# Fitting a helical minibinder to an Ig-like domain

How does a binder grip a surface with so few large hydrophobic side chains? On this Ig-like domain-containing protein, the site was largely strands of serine, threonine and alanine, beside a loop bearing a tryptophan. Covering such a surface means displacing water from hydroxyls and backbone groups, a cost that close packing or new hydrogen bonds must repay.

Target sequence: MAKTAKQRKRSMAGFVGANGGTPLAPENSAAPEVTGTAQVGEELTASAGTWTGRPAPSLSYQWNRDGEPISGATANTYEPIEDDVGSPLTVTVTAANWSGTAAETSDPTANVAAAA

Starting binder, 94 residues: SLKEIEELIEKIHKLVDEAIKAVKNGKDVEKVIKDFKKNIKKTAKEIEKKMKEYYAENAGDPKVRLAAPAAVPLYPKAVEKNAKEVVEELKKLQ

Structure prediction before any mutation:
Amino acid sequence: MAKTAKQRKRSMAGFVGANGGTPLAPENSAAPEVTGTAQVGEELTASAGTWTGRPAPSLSYQWNRDGEPISGATANTYEPIEDDVGSPLTVTVTAANWSGTAAETSDPTANVAAAA
Amino acid sequence: SLKEIEELIEKIHKLVDEAIKAVKNGKDVEKVIKDFKKNIKKTAKEIEKKMKEYYAENAGDPKVRLAAPAAVPLYPKAVEKNAKEVVEELKKLQ
């Protein structure tokens, strides 16, 4: 008889180990970007960029002050604080699936301006 | 080392293939899932440990230092997500 529905779902599950659906570690094909005004009190937004991978990777964010991670700044948005004044900001996006991880860091913002 | 991490990742892929094959060969799905979850969790913990060691040994490289805060905690979560997807497919193979 025709193969059962269980066997057809086998080919979907094969995306992690089959020839046509081999696992693929995350890779970046377009860098993350920061938008918004680099100024105390103004919200910045990170775009994640473009990522390949099989299965589709999970993403996370880390905002950085002058190339150093800002503790706890892990949302896709960030509101600069007084400690940021005079420093450029970047965001690092990390992608992961069970085949690996990859990370890419945005171009820097302008140096953060004081509150208006 | 990166080679040790790559070998453990390949082990994850083999564990998935073995679980799918076992269910297709008529093994008890609940037992296969239980063993799969156990082995995946163990291997993912080994990878997390090796990643922590790698990032600590290579912290002088800015790319490594910037990646480490996110990569180490994200990887186990990604494995858990991918493993849940496989478990759901295994249940449907029964």
């Amino acid at each position: 008889m025709a193969k059962t529905a269980k066997q057809r779902k086998r080919s979907m599950a094969g995306f992690v180990g089959a020839n046509g659906g081999t696992p693929l570690a995350p890779e970046n094909s377009a860098a993350p970007e920061v938008t918004g005004t680099a100024q105390v009190g103004e919200e910045l937004t990170a775009s994640a960029g473009t990522w390949t991978g099989r299965p589709a990777p999970s993403l996370s964010y880390q905002w950085n002050r002058d190339g150093e991670p800002i503790s706890g700044a892990t949302a896709n948005t960030y509101e600069p604080i007084e400690d940021d004044v005079g420093s450029p900001l970047t965001v690092t996006v990390t992608a992961a699936n069970w085949s690996g991880t990859a990370a890419e860091t945005s171009d820097p913002t302008a140096n953060v301006a004081a509150a208006a | 080392s990166l080679k040790e991490i790559e070998e453990l990742i390949e082990k994850i892929h083999k564990l998935v293939d073995e679980a799918i094959k076992a269910v297709k060969n008529g093994k008890d799905v609940e037992k296969v899932i239980k063993d799969f979850k156990k082995n995946i969790k163990k291997t993912a913990k080994e990878i997390e440990k090796k990643m922590k060691e790698y990032y600590a040994e290579n912290a002088g490289d800015p790319k490594v230092r910037l990646a480490a805060p996110a990569a180490v905690p994200l990887y186990p979560k990604a494995v858990e997500k991918n493993a849940k997807e496989v478990v759901e497919e295994l249940k449907k193979l029964q």

All structures and outcomes here came from computation, and no affinity was measured.

In the starting model, binder helices 1 and 3 flanked the target's Trp98, and helix 3 continued across the strands. Each mutant was made from the running best, and every edit was on the binder.

## Around the target's Trp98 loop

The first mutant combined His13 to Ile with Ala83 to Phe, and predicted binding dropped sharply. His13 had rested against the target's Pro23 and hydrogen-bonded to its Ser99. Isoleucine, which has no polar side-chain atoms, met target Met12 instead. Phe83 only grazed Trp98, as alanine had, and the binder's Tyr75 lost contact with target Thr101. The missing hydrogen bond was a plausible cause, though the phenylalanine could have contributed.

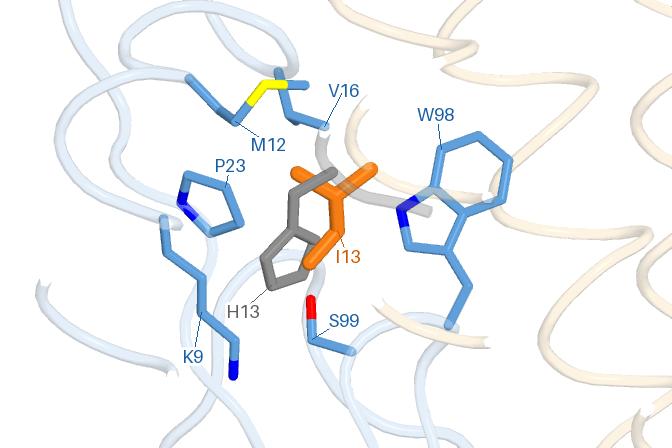
His13 to Ile near target Met12, Pro23, Trp98 and Ser99, with the old side chain gray, the new one orange and target residues blue. Throughout, dashed lines are the polar contacts of just the one model drawn; only those that persist from model to model count as bonds in the text.

Given Glu10 to Lys, the next mutant was expected to roughly equal the running best. Neither side chain held a contact with the target, which probably explained why a full charge reversal mattered so little. The starting design stayed in place.

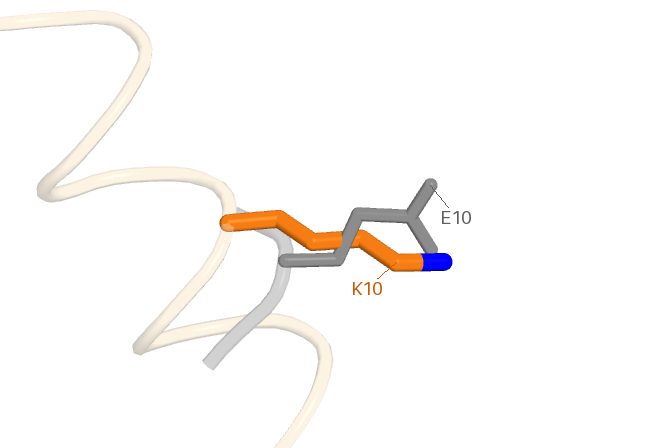
Glu10 to Lys, with no target residue close enough to draw.

The binder with Ala78 to Pro and Leu93 to Phe was predicted to bind far less avidly than the running best. Ala78 had sat against target Ala96 and Asn97, while Leu93 lay outside the interface. The mutant could not be placed reliably, so its contacts were unknown. Proline lacks the amide hydrogen that a helix needs and may have distorted helix 3 where it met the target, but Phe93 was not tested alone.

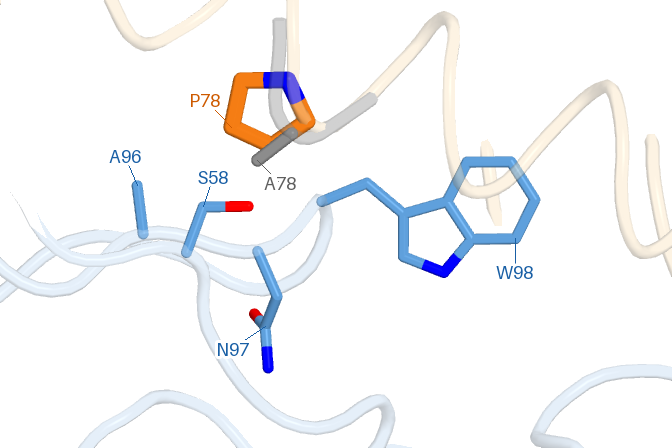
Ala78 to Pro beside target Ser58, Ala96, Asn97 and Trp98.

Ala67 to Gly, Tyr75 to Val and Val86 to Ile came next, and binding fell steeply in the model. Tyr75 had lain against target Trp98 and Thr101 and hydrogen-bonded to the Trp98 backbone. Val86 had also touched Trp98, and Ala67 had brushed target Thr94 and Ala103. Again no dependable binding geometry emerged. Valine has neither tyrosine's reach nor its hydroxyl, and glycine tends to loosen helices, so several explanations fitted.

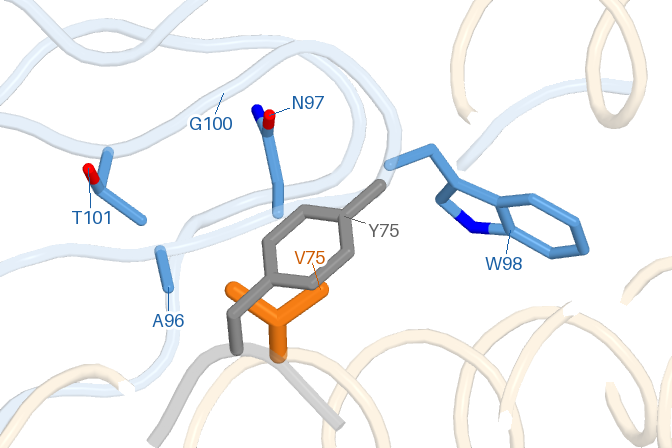
Tyr75 to Val beside target Asn97, Trp98, Gly100 and Thr101.

With Ile20 to Val, Lys81 to Ala and Leu93 to Ala, the mutant was expected to fall short of the running best. Ile20 had leaned on target Ala13, whereas the shorter valine only skimmed Met12 and Phe15. Ala81 gave up lysine's faint contact with target Ala56 and Ser58, and position 93 remained away from the target. All three side chains shrank, so thinner packing at the interface or within the binder may have been responsible.

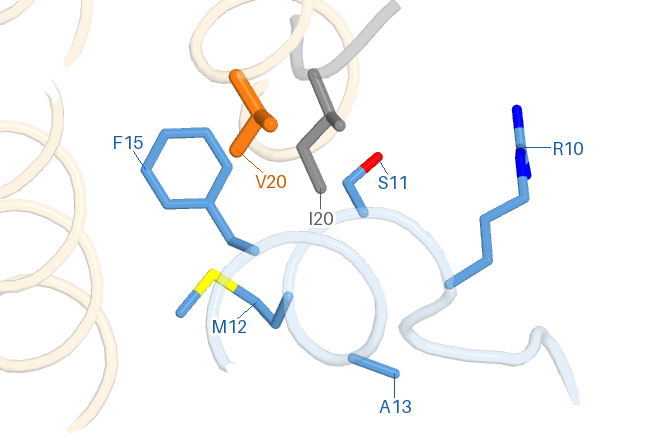
Ile20 to Val near target Met12, Ala13 and Phe15.

A binder carrying Tyr75 to Arg and Leu93 to Phe was predicted to bind much less avidly, and the model found no convincing placement for it. Arginine can donate hydrogen bonds, but it would put a flexible, charged chain where a flat ring had met Trp98. Phe93 had also appeared in the Pro78 mutant, so the blame could not be pinned on position 75.

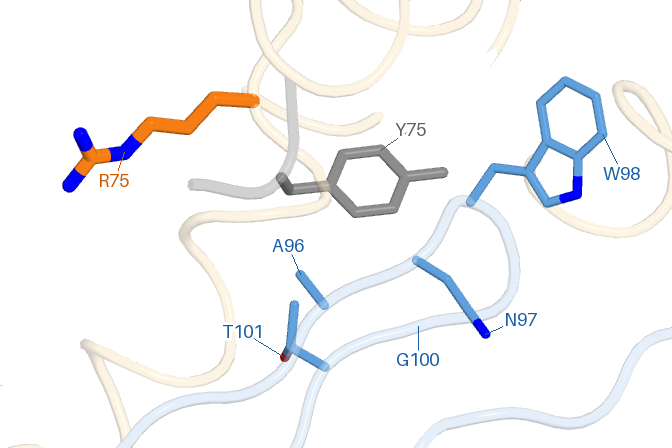
Tyr75 to Arg, laid onto the earlier design's pose, beside target Asn97, Trp98 and Thr101.

## The rim of the interface and the scaffold behind it

Gly60 to Ser was tried alone, and predicted binding rose. This binder loop position made no lasting target contact with either residue, yet His13 and Val16 on helix 1 both gained contact with target Ala13. Serine allows fewer backbone conformations than glycine and may have steadied the loop, although the contacts did not reveal a mechanism. This mutant became the running best.

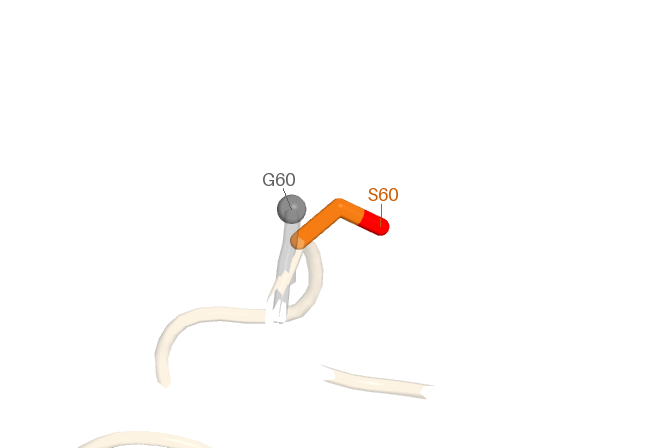
Gly60 to Ser, with no target residue within drawing range.

Given Leu2 to Glu, Pro76 to Lys and Ala83 to Met, the mutant was expected to surpass the running best. Glu2 just reached the target's Met1, Lys76 stayed clear of the target, and Met83 touched Trp98 as lightly as alanine had. The binder's Ile40 gained contact with Trp98, while His13 and Val16 lost target Ala13 and Ala71 lost target Thr101. Removing a proline may have regularized helix 3, but no edit was isolated. All three were carried forward.

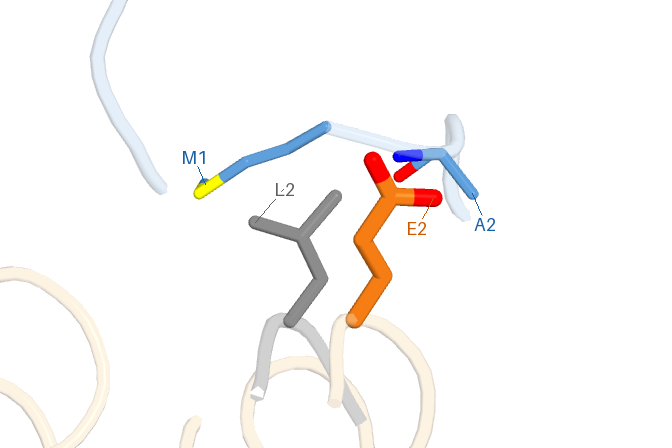
Leu2 to Glu near target Met1 and Ala2.

The binder with Asp17 to Gln and Met51 to Ser was predicted to bind about as avidly as the running best. Gln17 reached target Met12, where aspartate had made no stable contact, and Ser51 lost methionine's slight touch on target Thr101. These shifts may have cancelled or simply been unimportant. Neither edit was kept.

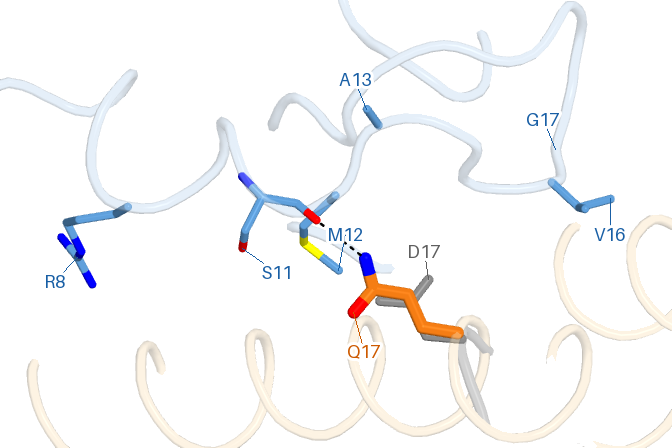
Asp17 to Gln near target Ser11, Met12, Ala13 and Val16.

When Met83 to Ile was tried, binding held steady in the model. Both side chains only brushed target Trp98, so the choice between a flexible and a branched hydrophobe apparently mattered little there. Met83 stayed.

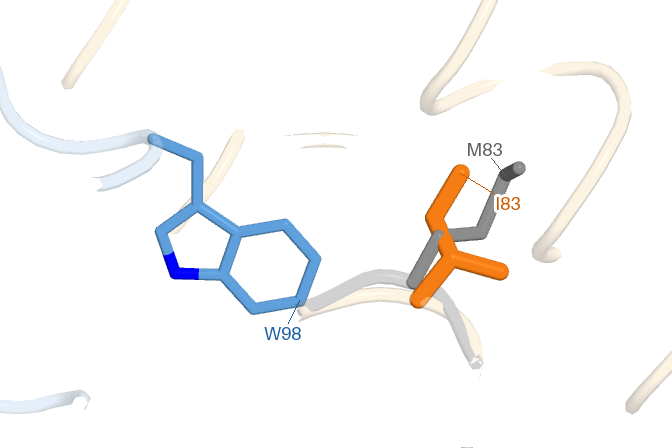
Met83 to Ile beside target Trp98.

## The strand face and its polar edge

With Ile20 to Leu, Phe36 to Trp and Leu74 to Asn, the mutant was expected to fall far short of the running best. Leu74 had spread across two target strands, covering Ser58 to Ser60 and Thr94 to Ala96. Asn74 hydrogen-bonded to Ser60 and to the backbone of Ser58 and Thr94, but its packing narrowed to Ser60 and Ala96. Trp36 kept phenylalanine's contact with target Trp98, and Leu20 met target Gly14 where isoleucine had by then only grazed Val16. The new hydrogen bonds may not have repaid the cost of burying an amide and losing leucine's coverage, though the other edits could also have hurt.

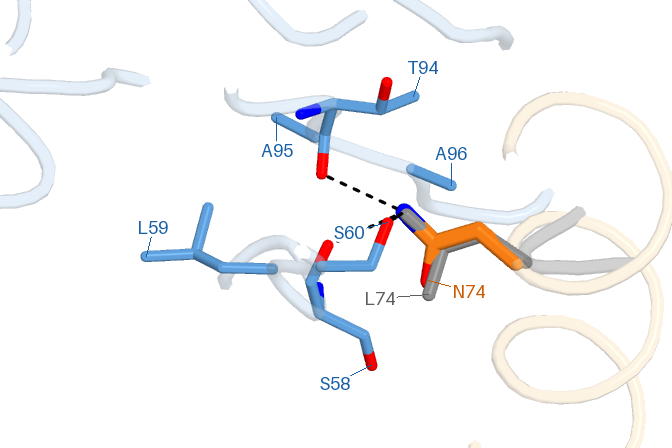
Leu74 to Asn over target Ser58, Leu59, Ser60, Thr94, Ala95 and Ala96.

The binder with Asn39 to Asp was predicted to bind as avidly as the running best, or nearly so. This helix 2 position engaged the target in neither form, so the added charge presumably had no partner to attract or repel. The edit was not retained.

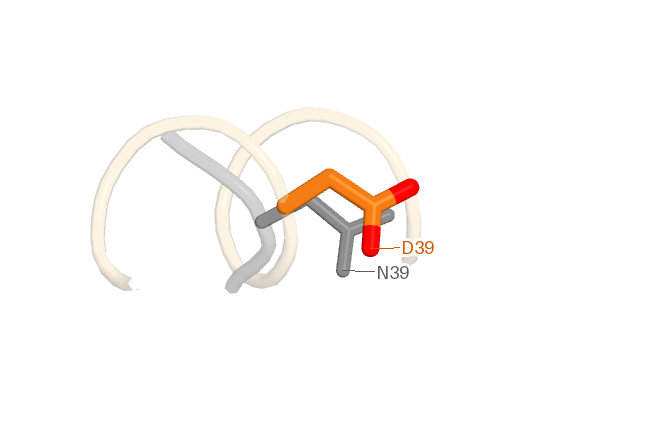
Asn39 to Asp, with no target residue near enough to show.

Tyr55 to Arg and Arg65 to Ser were tried together, and predicted binding dropped. The binder's Tyr55 had hydrogen-bonded to target Thr101, and its Arg65 had formed a salt bridge with target Glu68. Neither replacement held on to the target, although binder Val86 picked up a contact with target Val16. Losing these polar links was the likely cost, with the share of each unknown.

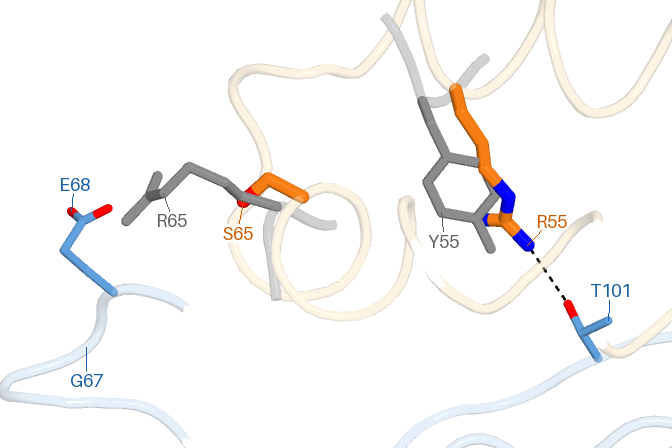
Arg65 to Ser and Tyr55 to Arg, with target Gly67, Glu68 and Thr101.

## Helix 1 and the target's N-terminal segment

Given Glu6 to Asp, the mutant was expected to match the running best. Glutamate had made no persistent contact, and aspartate merely skimmed the target's Met1 and Ala2. A passing touch on a chain end probably offered little, and Glu6 remained.

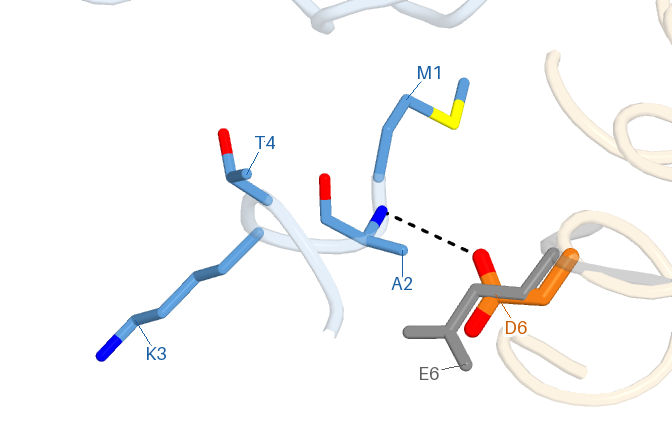
Glu6 to Asp near target Met1, Ala2, Lys3 and Thr4.

The binder with Glu10 to Lys and Lys21 to Glu was predicted to bind more avidly than the running best. Neither position engaged the target directly. However, binder His13 and Val16 regained target Ala13 and Asp17 settled against target Ser11, while Ile40 left Trp98. Glu21 might have suited the target's lysine- and arginine-rich N-terminal segment at a distance. Glu10 to Lys alone had changed little, which pointed toward Glu21, but that test had used an earlier design. Both edits were kept.

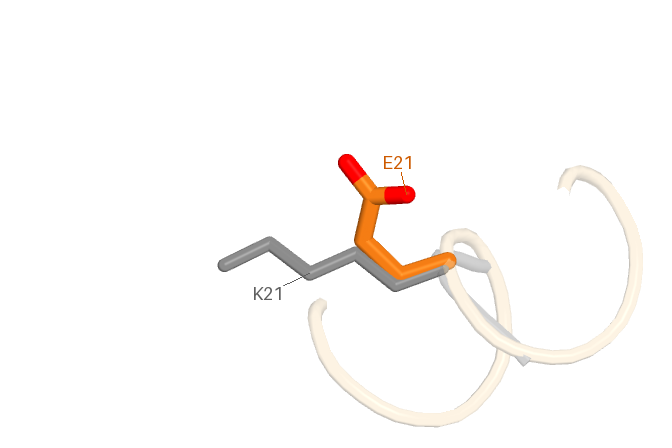
Lys21 to Glu, with no target residue close enough to appear.

Asp17 to Glu, Tyr75 to Phe and Met83 to Pro were then combined, and modelled binding dropped sharply. In the running best, Asp17 had hydrogen-bonded to target Ser11 and the Met12 backbone, and the longer glutamate lost both links. Phe75 preserved the ring's contacts from Asn97 to Thr101 but had no hydroxyl for the Trp98 backbone. Pro83 no longer touched Trp98 and may have bent helix 3.

Nearby, binder His13 and Val16 left target Ala13. His13 met Trp98, Val16 and Ile20 met target Phe15, and binder Phe36 lost Trp98. Any of the three edits could have driven the decline, and none was kept.

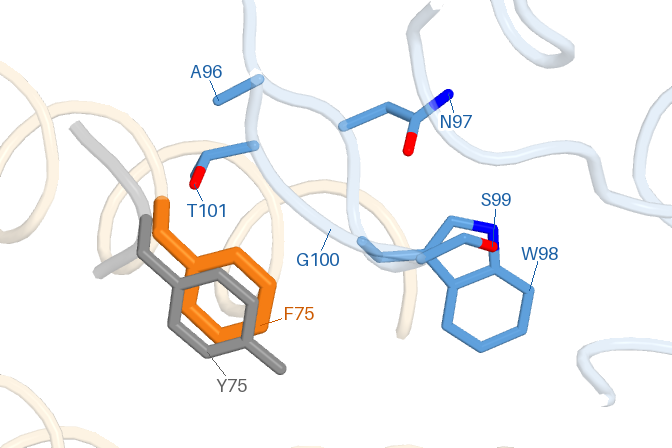
Tyr75 to Phe beside target Asn97, Trp98, Gly100 and Thr101.

## The whole interface

The best design overall carried Leu2 to Glu, Glu10 to Lys, Lys21 to Glu, Gly60 to Ser, Pro76 to Lys and Ala83 to Met. Its modelled interface was confident, and it was predicted to bind far better than the start.

Final sequence: SEKEIEELIKKIHKLVDEAIEAVKNGKDVEKVIKDFKKNIKKTAKEIEKKMKEYYAENASDPKVRLAAPAAVPLYKKAVEKNMKEVVEELKKLQ

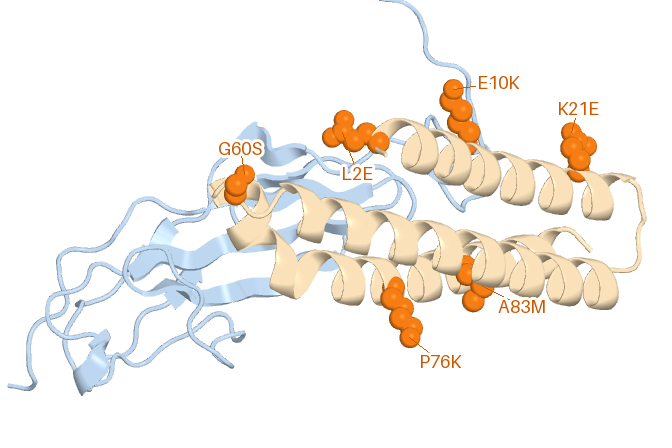
The final complex, with the target pale blue, the binder pale orange and side chains that differ from the start as orange spheres.

For this target, the predictions favored surrounding Trp98 with nonpolar side chains, supplied by binder Ile12, Val16, Phe36, Tyr75, Val79 and Val86. Binder Tyr75 and Asn82 also hydrogen-bonded to its backbone, so position 75 seemed to want both a ring and a hydroxyl. The strands suited a hydrophobic Leu74 flanked by small Ala70 and Ala78. On helix 1, the models favored polar His13 for target Ser99, a short Asp17 for target Ser11 and Met12, and a hydrophobic Ile20 beside Met12.

The predictions argued against prolines in helix 3, a polar residue at 74, replacing Tyr75 or His13, and giving up Tyr55 and Arg65 together, although each warning rested on combined edits. The predicted gains came from keeping the central contacts intact and editing the rim and scaffold around them.